The target is a histidine kinase from the Terrabacteria group.

Target sequence: MKVSIEEISKEQEEEILIRCHEVDDNIHEIVNKLKSDPLIMLGYHHDIVHRIQLSDIYYFEAVDGKVFIYCKDSVYEVKQKLYELEELCKEMKYFRSSKSTVLNIAKISFIHPSISGRFEAVLDNGERIVISRQYVPVLKQMLGL

Starting minibinder sequence: SEEEKIEILKKIEKEQDKAVERLSKILKEIADELKKYFDAQAVDIAAMEVYRPLKQKIYSIFREIKEAVISAQ

All structures and binding effects described here are computed predictions, and none has been measured.

## Mutant 1

The swaps are p.Lys10Leu + p.Glu13Asn + p.Ala42Thr + p.Arg63Trp. In the starting binder, the first baseline, Lys10 rests on target Ile115, Glu13 hydrogen-bonds to target Ser114 and Ser116, Ala42 grazes target His46, and Arg63 lies against the like-charged target Arg128.

The mutant is predicted to bind far worse. It has no reliable pose, so the cause is uncertain, though the shorter Asn13 may fail to reach the target serines.

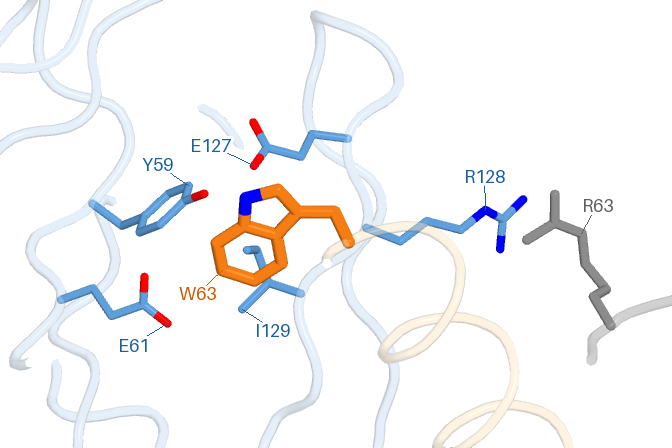
The p.Arg63Trp swap is overlaid on the baseline pose near target Glu127 and Arg128, with the old side chain gray, the new one orange and target residues blue. Here and below, any dashes link polar atoms that lie close in one sampled model; the text counts only contacts that most of the models share.

## Mutant 2

In p.Lys10Leu + p.Met48Ala + p.Lys55Arg, the binder gives up Lys10 on target Ile115, Met48 against target Val63 and Phe68, and Lys55, which salt-bridges target Glu61.

The combination is predicted to be helpful and becomes the baseline. Leu10 covers target Ile115 and Ser116, Arg55 keeps the bridge and adds a hydrogen bond to target Tyr59, and Ala48 only brushes target Tyr70 and Val75. Leucine plausibly suits the nonpolar Ile115, and arginine offers more hydrogen-bond donors than lysine, but no swap can be credited alone.

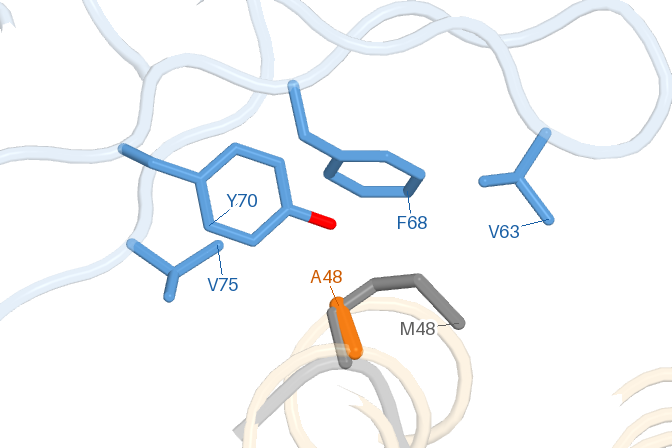
The p.Met48Ala swap is shown with target Val63, Phe68, Tyr70 and Val75.

## Mutant 3

The set p.Gln41Asn + p.Ile45Val + p.Glu49Gln alters the binder's second helix. Gln41 hydrogen-bonds to the target's Glu77 and Asp47 backbone, Ile45 meets target His45, and Glu49 leans on target Val75.

These conservative swaps are predicted to destabilize the complex severely, leaving no trustworthy pose. Shortening neighboring side chains while removing a charge may loosen this stretch, although no contacts are available to explain it.

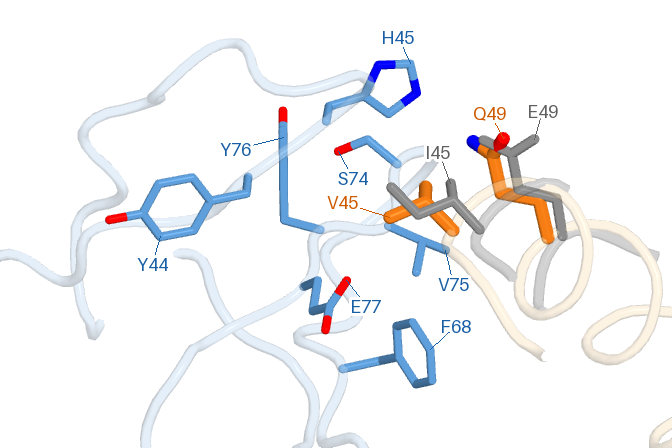
The swaps p.Ile45Val + p.Glu49Gln appear beside target His45, Phe68 and Val75.

## Mutant 4

With p.Asp17Val + p.Glu49Met + p.Arg52Met, charged binder residues become nonpolar. Asp17 pairs with target Arg118, and Glu49 touches target Val75. Arg52 lies against target Tyr70, salt-bridges target Glu127 and hydrogen-bonds to the backbone of target Cys71.

Predicted binding is much worse, and the binder cannot be placed with confidence. Lost salt bridges are a likely cause, since neither valine nor methionine can pair with a charge.

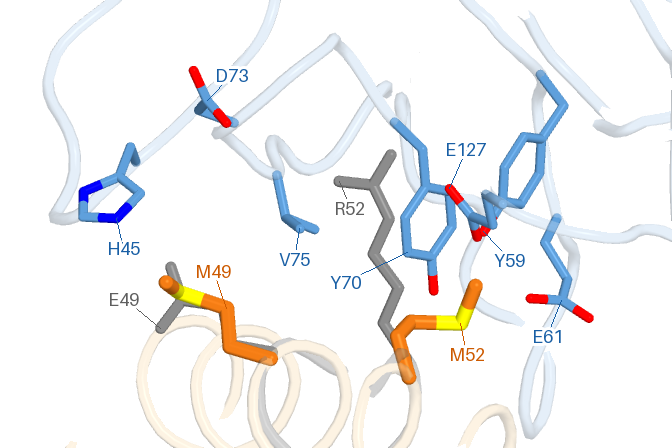
Overlaid on the baseline pose, p.Arg52Met + p.Glu49Met sit near target Tyr70, Val75 and Glu127.

## Mutant 5

This mutant carries p.Lys28Tyr + p.Ile45Asp + p.Glu49Val + p.Tyr51Leu. Binder Lys28, Ile45 and Glu49 contact target Asp64, His45 and Val75 respectively, while Tyr51 skims target Glu61.

The set is predicted to be very harmful. Tyr28 spans target Val63 and Asp64, Val49 stays on target Val75, and Leu51 grazes target Val63. Asp45 hydrogen-bonds to the target's His46 backbone but brings negative charge close to target Glu77. That repulsion may contribute, as may binder Asp44 losing contact with target Phe68.

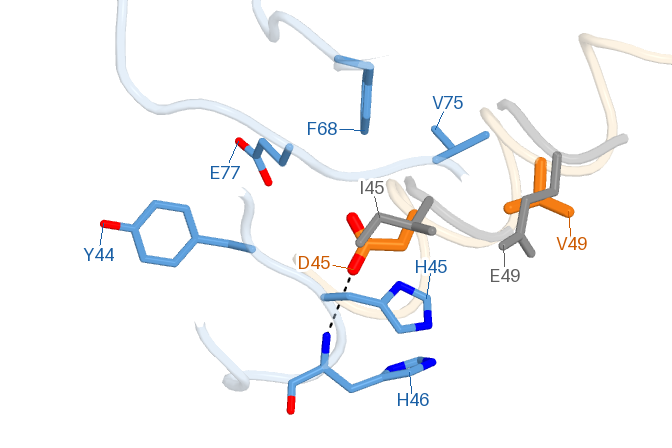
The swaps p.Ile45Asp + p.Glu49Val are drawn with target His45, His46, Val75 and Glu77.

## Mutant 6

Next is p.Asp17Gln + p.Ala42Thr + p.Asp44Thr + p.Arg55Asn. Binder Asp17, Asp44 and Arg55 form salt bridges with target Arg118, Lys66 and Glu61 respectively, and Ala42 just reaches target His46.

A large loss of binding is predicted, with no dependable pose. Neutralizing charged partners on both binder helices probably removes too much electrostatic complementarity, though the individual costs are unknown.

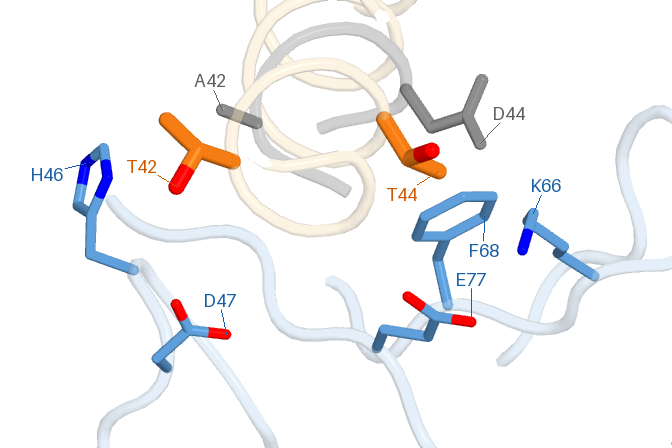
The swaps p.Asp44Thr + p.Ala42Thr are shown near target His46, Lys66 and Phe68.

## Mutant 7

Here the swaps are p.Lys28Tyr + p.Asp44Met + p.Ala48Tyr + p.Tyr51Lys. Binder Lys28 touches target Asp64, and Asp44 bridges to target Lys66 while resting on target Phe68. Ala48 brushes target Tyr70 and Val75, and Tyr51 skims target Glu61.

The complex is predicted to be greatly destabilized, and its geometry is unresolved. Met44 cannot keep the salt bridge, and a rigid ring at position 48 may crowd the target's strands.

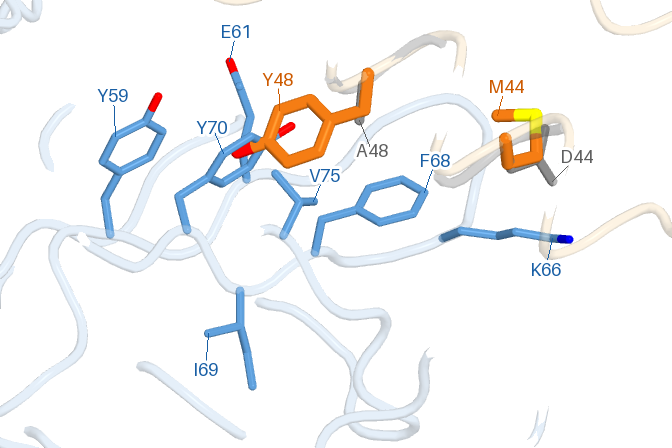
Laid onto the baseline pose, p.Ala48Tyr + p.Asp44Met appear with target Lys66, Phe68 and Tyr70.

## Mutant 8

The combination p.Leu9Ile + p.Tyr51Ala + p.Arg52Met + p.Tyr59Phe affects both binder helices. Leu9 sits on target Ile115, Tyr51 grazes target Glu61, Arg52 engages target Tyr70, Cys71 and Glu127, and Tyr59 covers target Arg128 and Val130.

This mutant is predicted to bind far worse and yields no credible pose. It shares p.Arg52Met with mutant 4, which suggests that the arginine's polar contacts matter, without isolating them.

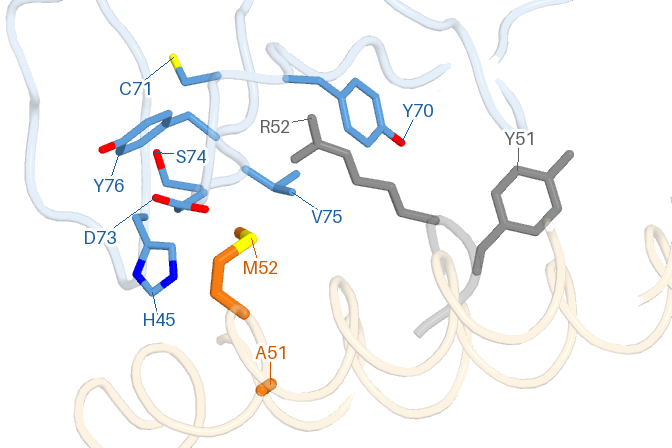
The swaps p.Arg52Met + p.Tyr51Ala are overlaid on the baseline pose beside target Tyr70, Cys71 and Val75.

## Mutant 9

In p.Ser24Arg + p.Gln41Asn + p.Ile45Val + p.Ala47Arg, the outgoing Ser24 and Ala47 have no lasting target contact. Binder Gln41 hydrogen-bonds to target Asp47 and Glu77, and Ile45 meets target His45.

The mutant is predicted to bind better and becomes the baseline. Arg24 and Arg47 salt-bridge the target's loop residue Asp64 from different helices, and Arg24 also touches target Val63. Asn41 keeps the glutamine's partners and adds the target's Tyr44 and His46 backbone, while Val45 stays on target His45. The swaps at 41 and 45 also occur in mutant 3, so the arginines are plausible, though unproven, sources of the gain.

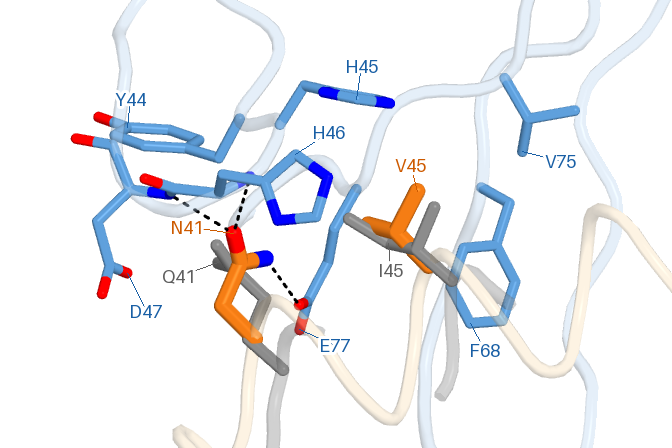
The swaps p.Gln41Asn + p.Ile45Val are shown with target Tyr44, His45, His46, Asp47 and Glu77.

## Mutant 10

The swaps are p.Lys11Glu + p.Arg24Lys + p.Asp39Ser + p.Lys57Gln. Binder Arg24 engages target Val63 and Asp64, loop residue Asp39 sits near the like-charged target Asp47, and Lys11 and Lys57 have no steady target partner.

The set is predicted to be harmless, and the baseline stands. Ser39 trades the repulsion for a hydrogen bond to target Asp47, while Lys24 loses hold of the target. These effects may cancel, or both may be small.

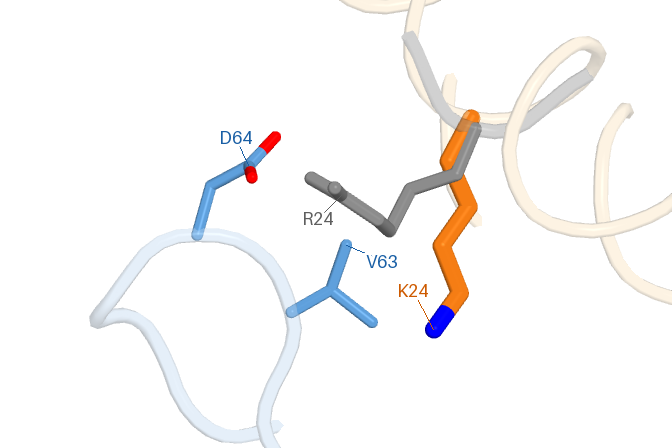
The p.Arg24Lys swap appears beside target Val63 and Asp64.

## Mutant 11

This mutant combines p.Ile6Leu + p.Arg24Leu + p.Gln56Phe + p.Arg63Ser. Binder Ile6 touches target Ile115, Arg24 bridges to target Asp64, and Arg63 lies along target Arg128. Gln56 rests on target Glu127 and hydrogen-bonds to the target's Arg128 backbone.

Together they are predicted to be strongly harmful. Leu6 keeps its contact, but Leu24 and Ser63 hardly reach the target. Phe56 lies over target Gly126 and Glu127 and cannot make the backbone hydrogen bond, a loss that may compound the missing salt bridge.

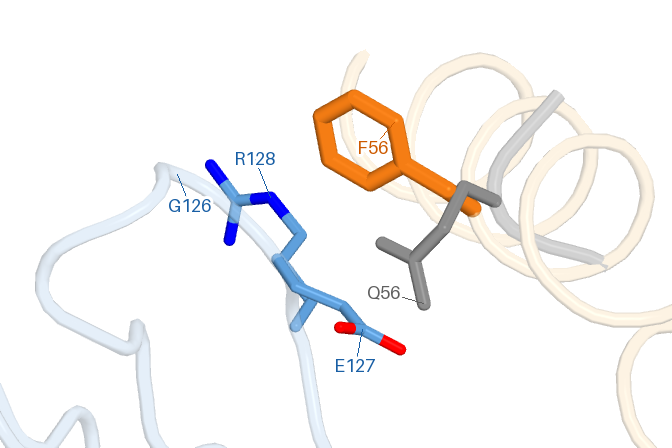
The p.Gln56Phe swap is drawn with target Gly126, Glu127 and Arg128.

## Mutant 12

Before p.Asn41Gln + p.Glu49Arg + p.Tyr51Phe, binder Asn41 hydrogen-bonds to target Glu77 and the backbone of target His46 and Asp47. Glu49 hydrogen-bonds to target His45 and touches target Val75, and Tyr51 brushes target Glu61 and Val63.

Predicted binding is about the same, so the swaps are not kept. Gln41 retains the backbone bonds but loses target Glu77, and Phe51 makes no steady contact. Arg49 lies against target His45 and Val75 and bonds to the latter's backbone, suggesting that position 49 need not be acidic.

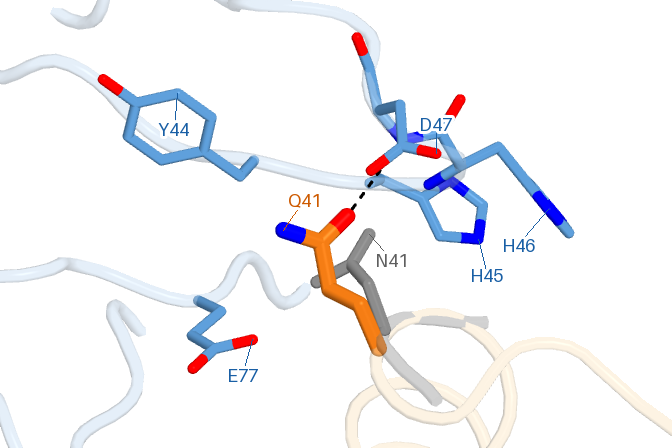
The p.Asn41Gln swap is shown among target Tyr44, His46, Asp47 and Glu77.

## Mutant 13

Of the binder residues replaced in p.Lys14Glu + p.Glu49Gln + p.Ser60Ala, only Glu49 consistently contacts the target, at His45 and Val75.

The change is predicted to be neutral, and the baseline stays. Gln49 keeps target Val75 without the His45 hydrogen bond, which seems dispensable, and the other positions remain out of contact. All of mutant 3's swaps are now present without its predicted penalty, perhaps because binder Arg24 and Arg47 provide extra anchoring.

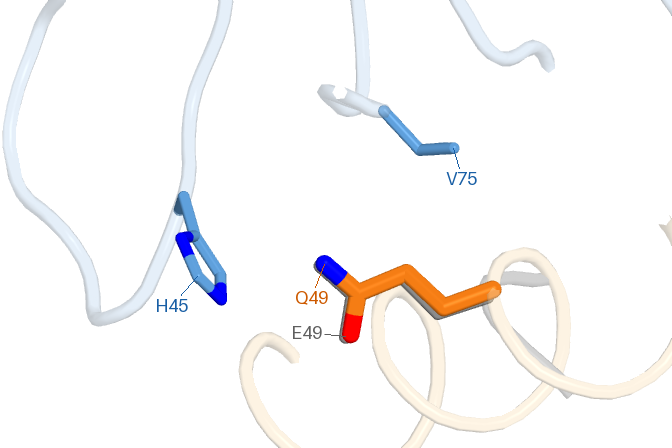
The p.Glu49Gln swap appears with target His45 and Val75.

## Mutant 14

The set here is p.Lys28Leu + p.Val45Thr + p.Arg47Tyr + p.Glu49Asn. Binder Lys28 and Arg47 both engage target Asp64, Arg47 through a salt bridge. Val45 and Glu49 contact target His45, and Glu49 also meets target Val75.

The swaps are predicted to destabilize the complex heavily, and no reliable pose emerges. Less positive charge around target Asp64 and a more polar residue at binder position 45 are both possible reasons.

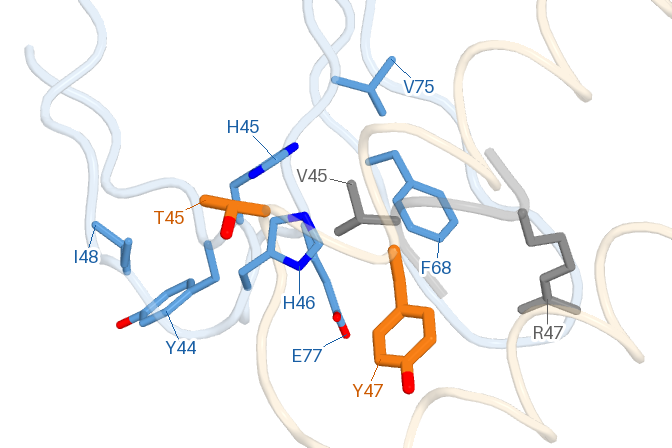
Overlaid on the baseline pose, p.Val45Thr + p.Arg47Tyr are drawn with target His45, Phe68 and Glu77.

## Mutant 15

In p.Gln16Tyr + p.Asn41Leu + p.Gln56Lys, every outgoing side chain is an amide. Binder Gln16 grazes target Arg118, Asn41 hydrogen-bonds to target His46, Asp47 and Glu77, and Gln56 bonds to the target's Arg128 backbone.

Much weaker binding is predicted. Leu41 merely rests against target Glu77, Lys56 skims target Asn125 through Glu127, and Tyr16 just reaches target Val130. Binder Glu13 also loses its bond to target Ser114. The likeliest cost is the missing hydrogen bonds from positions 41 and 56 to the target backbone.

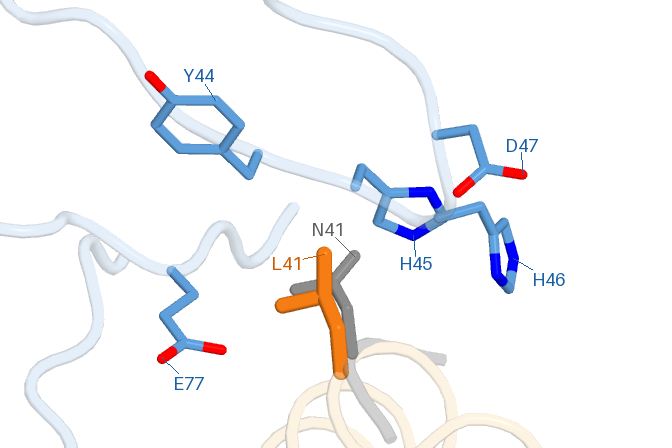
The p.Asn41Leu swap is shown with target Tyr44, His46, Asp47 and Glu77.

## Mutant 16

The swaps p.Arg24Val + p.Glu49Asp + p.Arg52Ala all shorten binder side chains. Arg24 contacts target Val63 and Asp64, Glu49 meets target His45 and Val75, and Arg52 engages target Tyr70, Cys71 and Glu127.

The mutant is predicted to bind far worse, with no convincing pose. Because mutant 10 tolerates losing the Arg24 contacts, suspicion falls more on the removal of Arg52, though the shorter Asp49 may contribute.

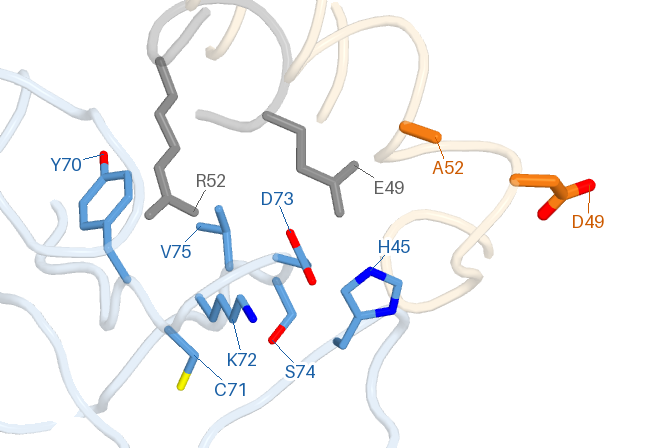
Laid onto the baseline pose, p.Arg52Ala + p.Glu49Asp appear near target His45, Tyr70, Cys71 and Val75.

## What the predictions favor

The best design is mutant 9, which is predicted to bind far better than the start, through a confidently modelled interface. It carries p.Lys10Leu + p.Ser24Arg + p.Gln41Asn + p.Ile45Val + p.Ala47Arg + p.Met48Ala + p.Lys55Arg.

Final sequence: SEEEKIEILLKIEKEQDKAVERLRKILKEIADELKKYFDANAVDVARAEVYRPLRQKIYSIFREIKEAVISAQ

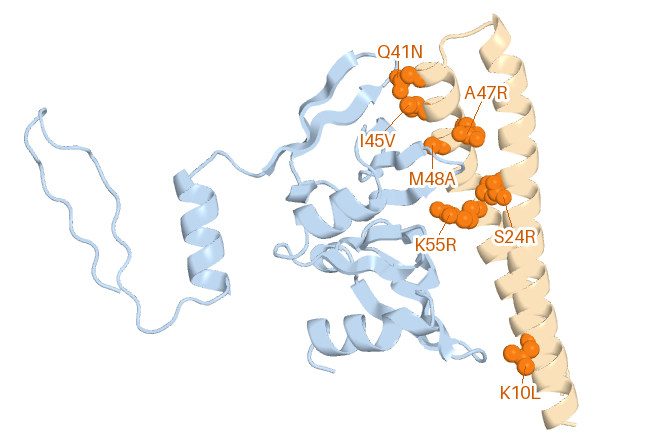
The whole final complex shows the target in pale blue and the binder in pale orange, with side chains that differ from the start as orange spheres.

The predictions favor a binder that complements the target's scattered charges, although each positional preference is inferred from grouped swaps. Acidic residues at binder positions 13 and 17 pair with target Arg118, and Asp44 pairs with target Lys66. Arginines at 24 and 47 meet target Asp64, Arg55 meets target Glu61, and Arg52 links target Glu127, Tyr70 and Cys71.

They also favor amides that reach the target backbone: asparagine or glutamine at binder position 41 and glutamine at 56. Nonpolar side chains suit positions 6, 9 and 10 around target Ile115 and position 45 against target His45, while binder Tyr59 covers target Arg128 and Val130. Alanine suffices at 48, and in the final background position 49 accepts glutamate, glutamine or arginine.

The changes to avoid, on these predictions, are replacing binder Arg52, removing several salt bridges together, giving up the amides at 41 and 56, and placing an acid at 45 beside target Glu77.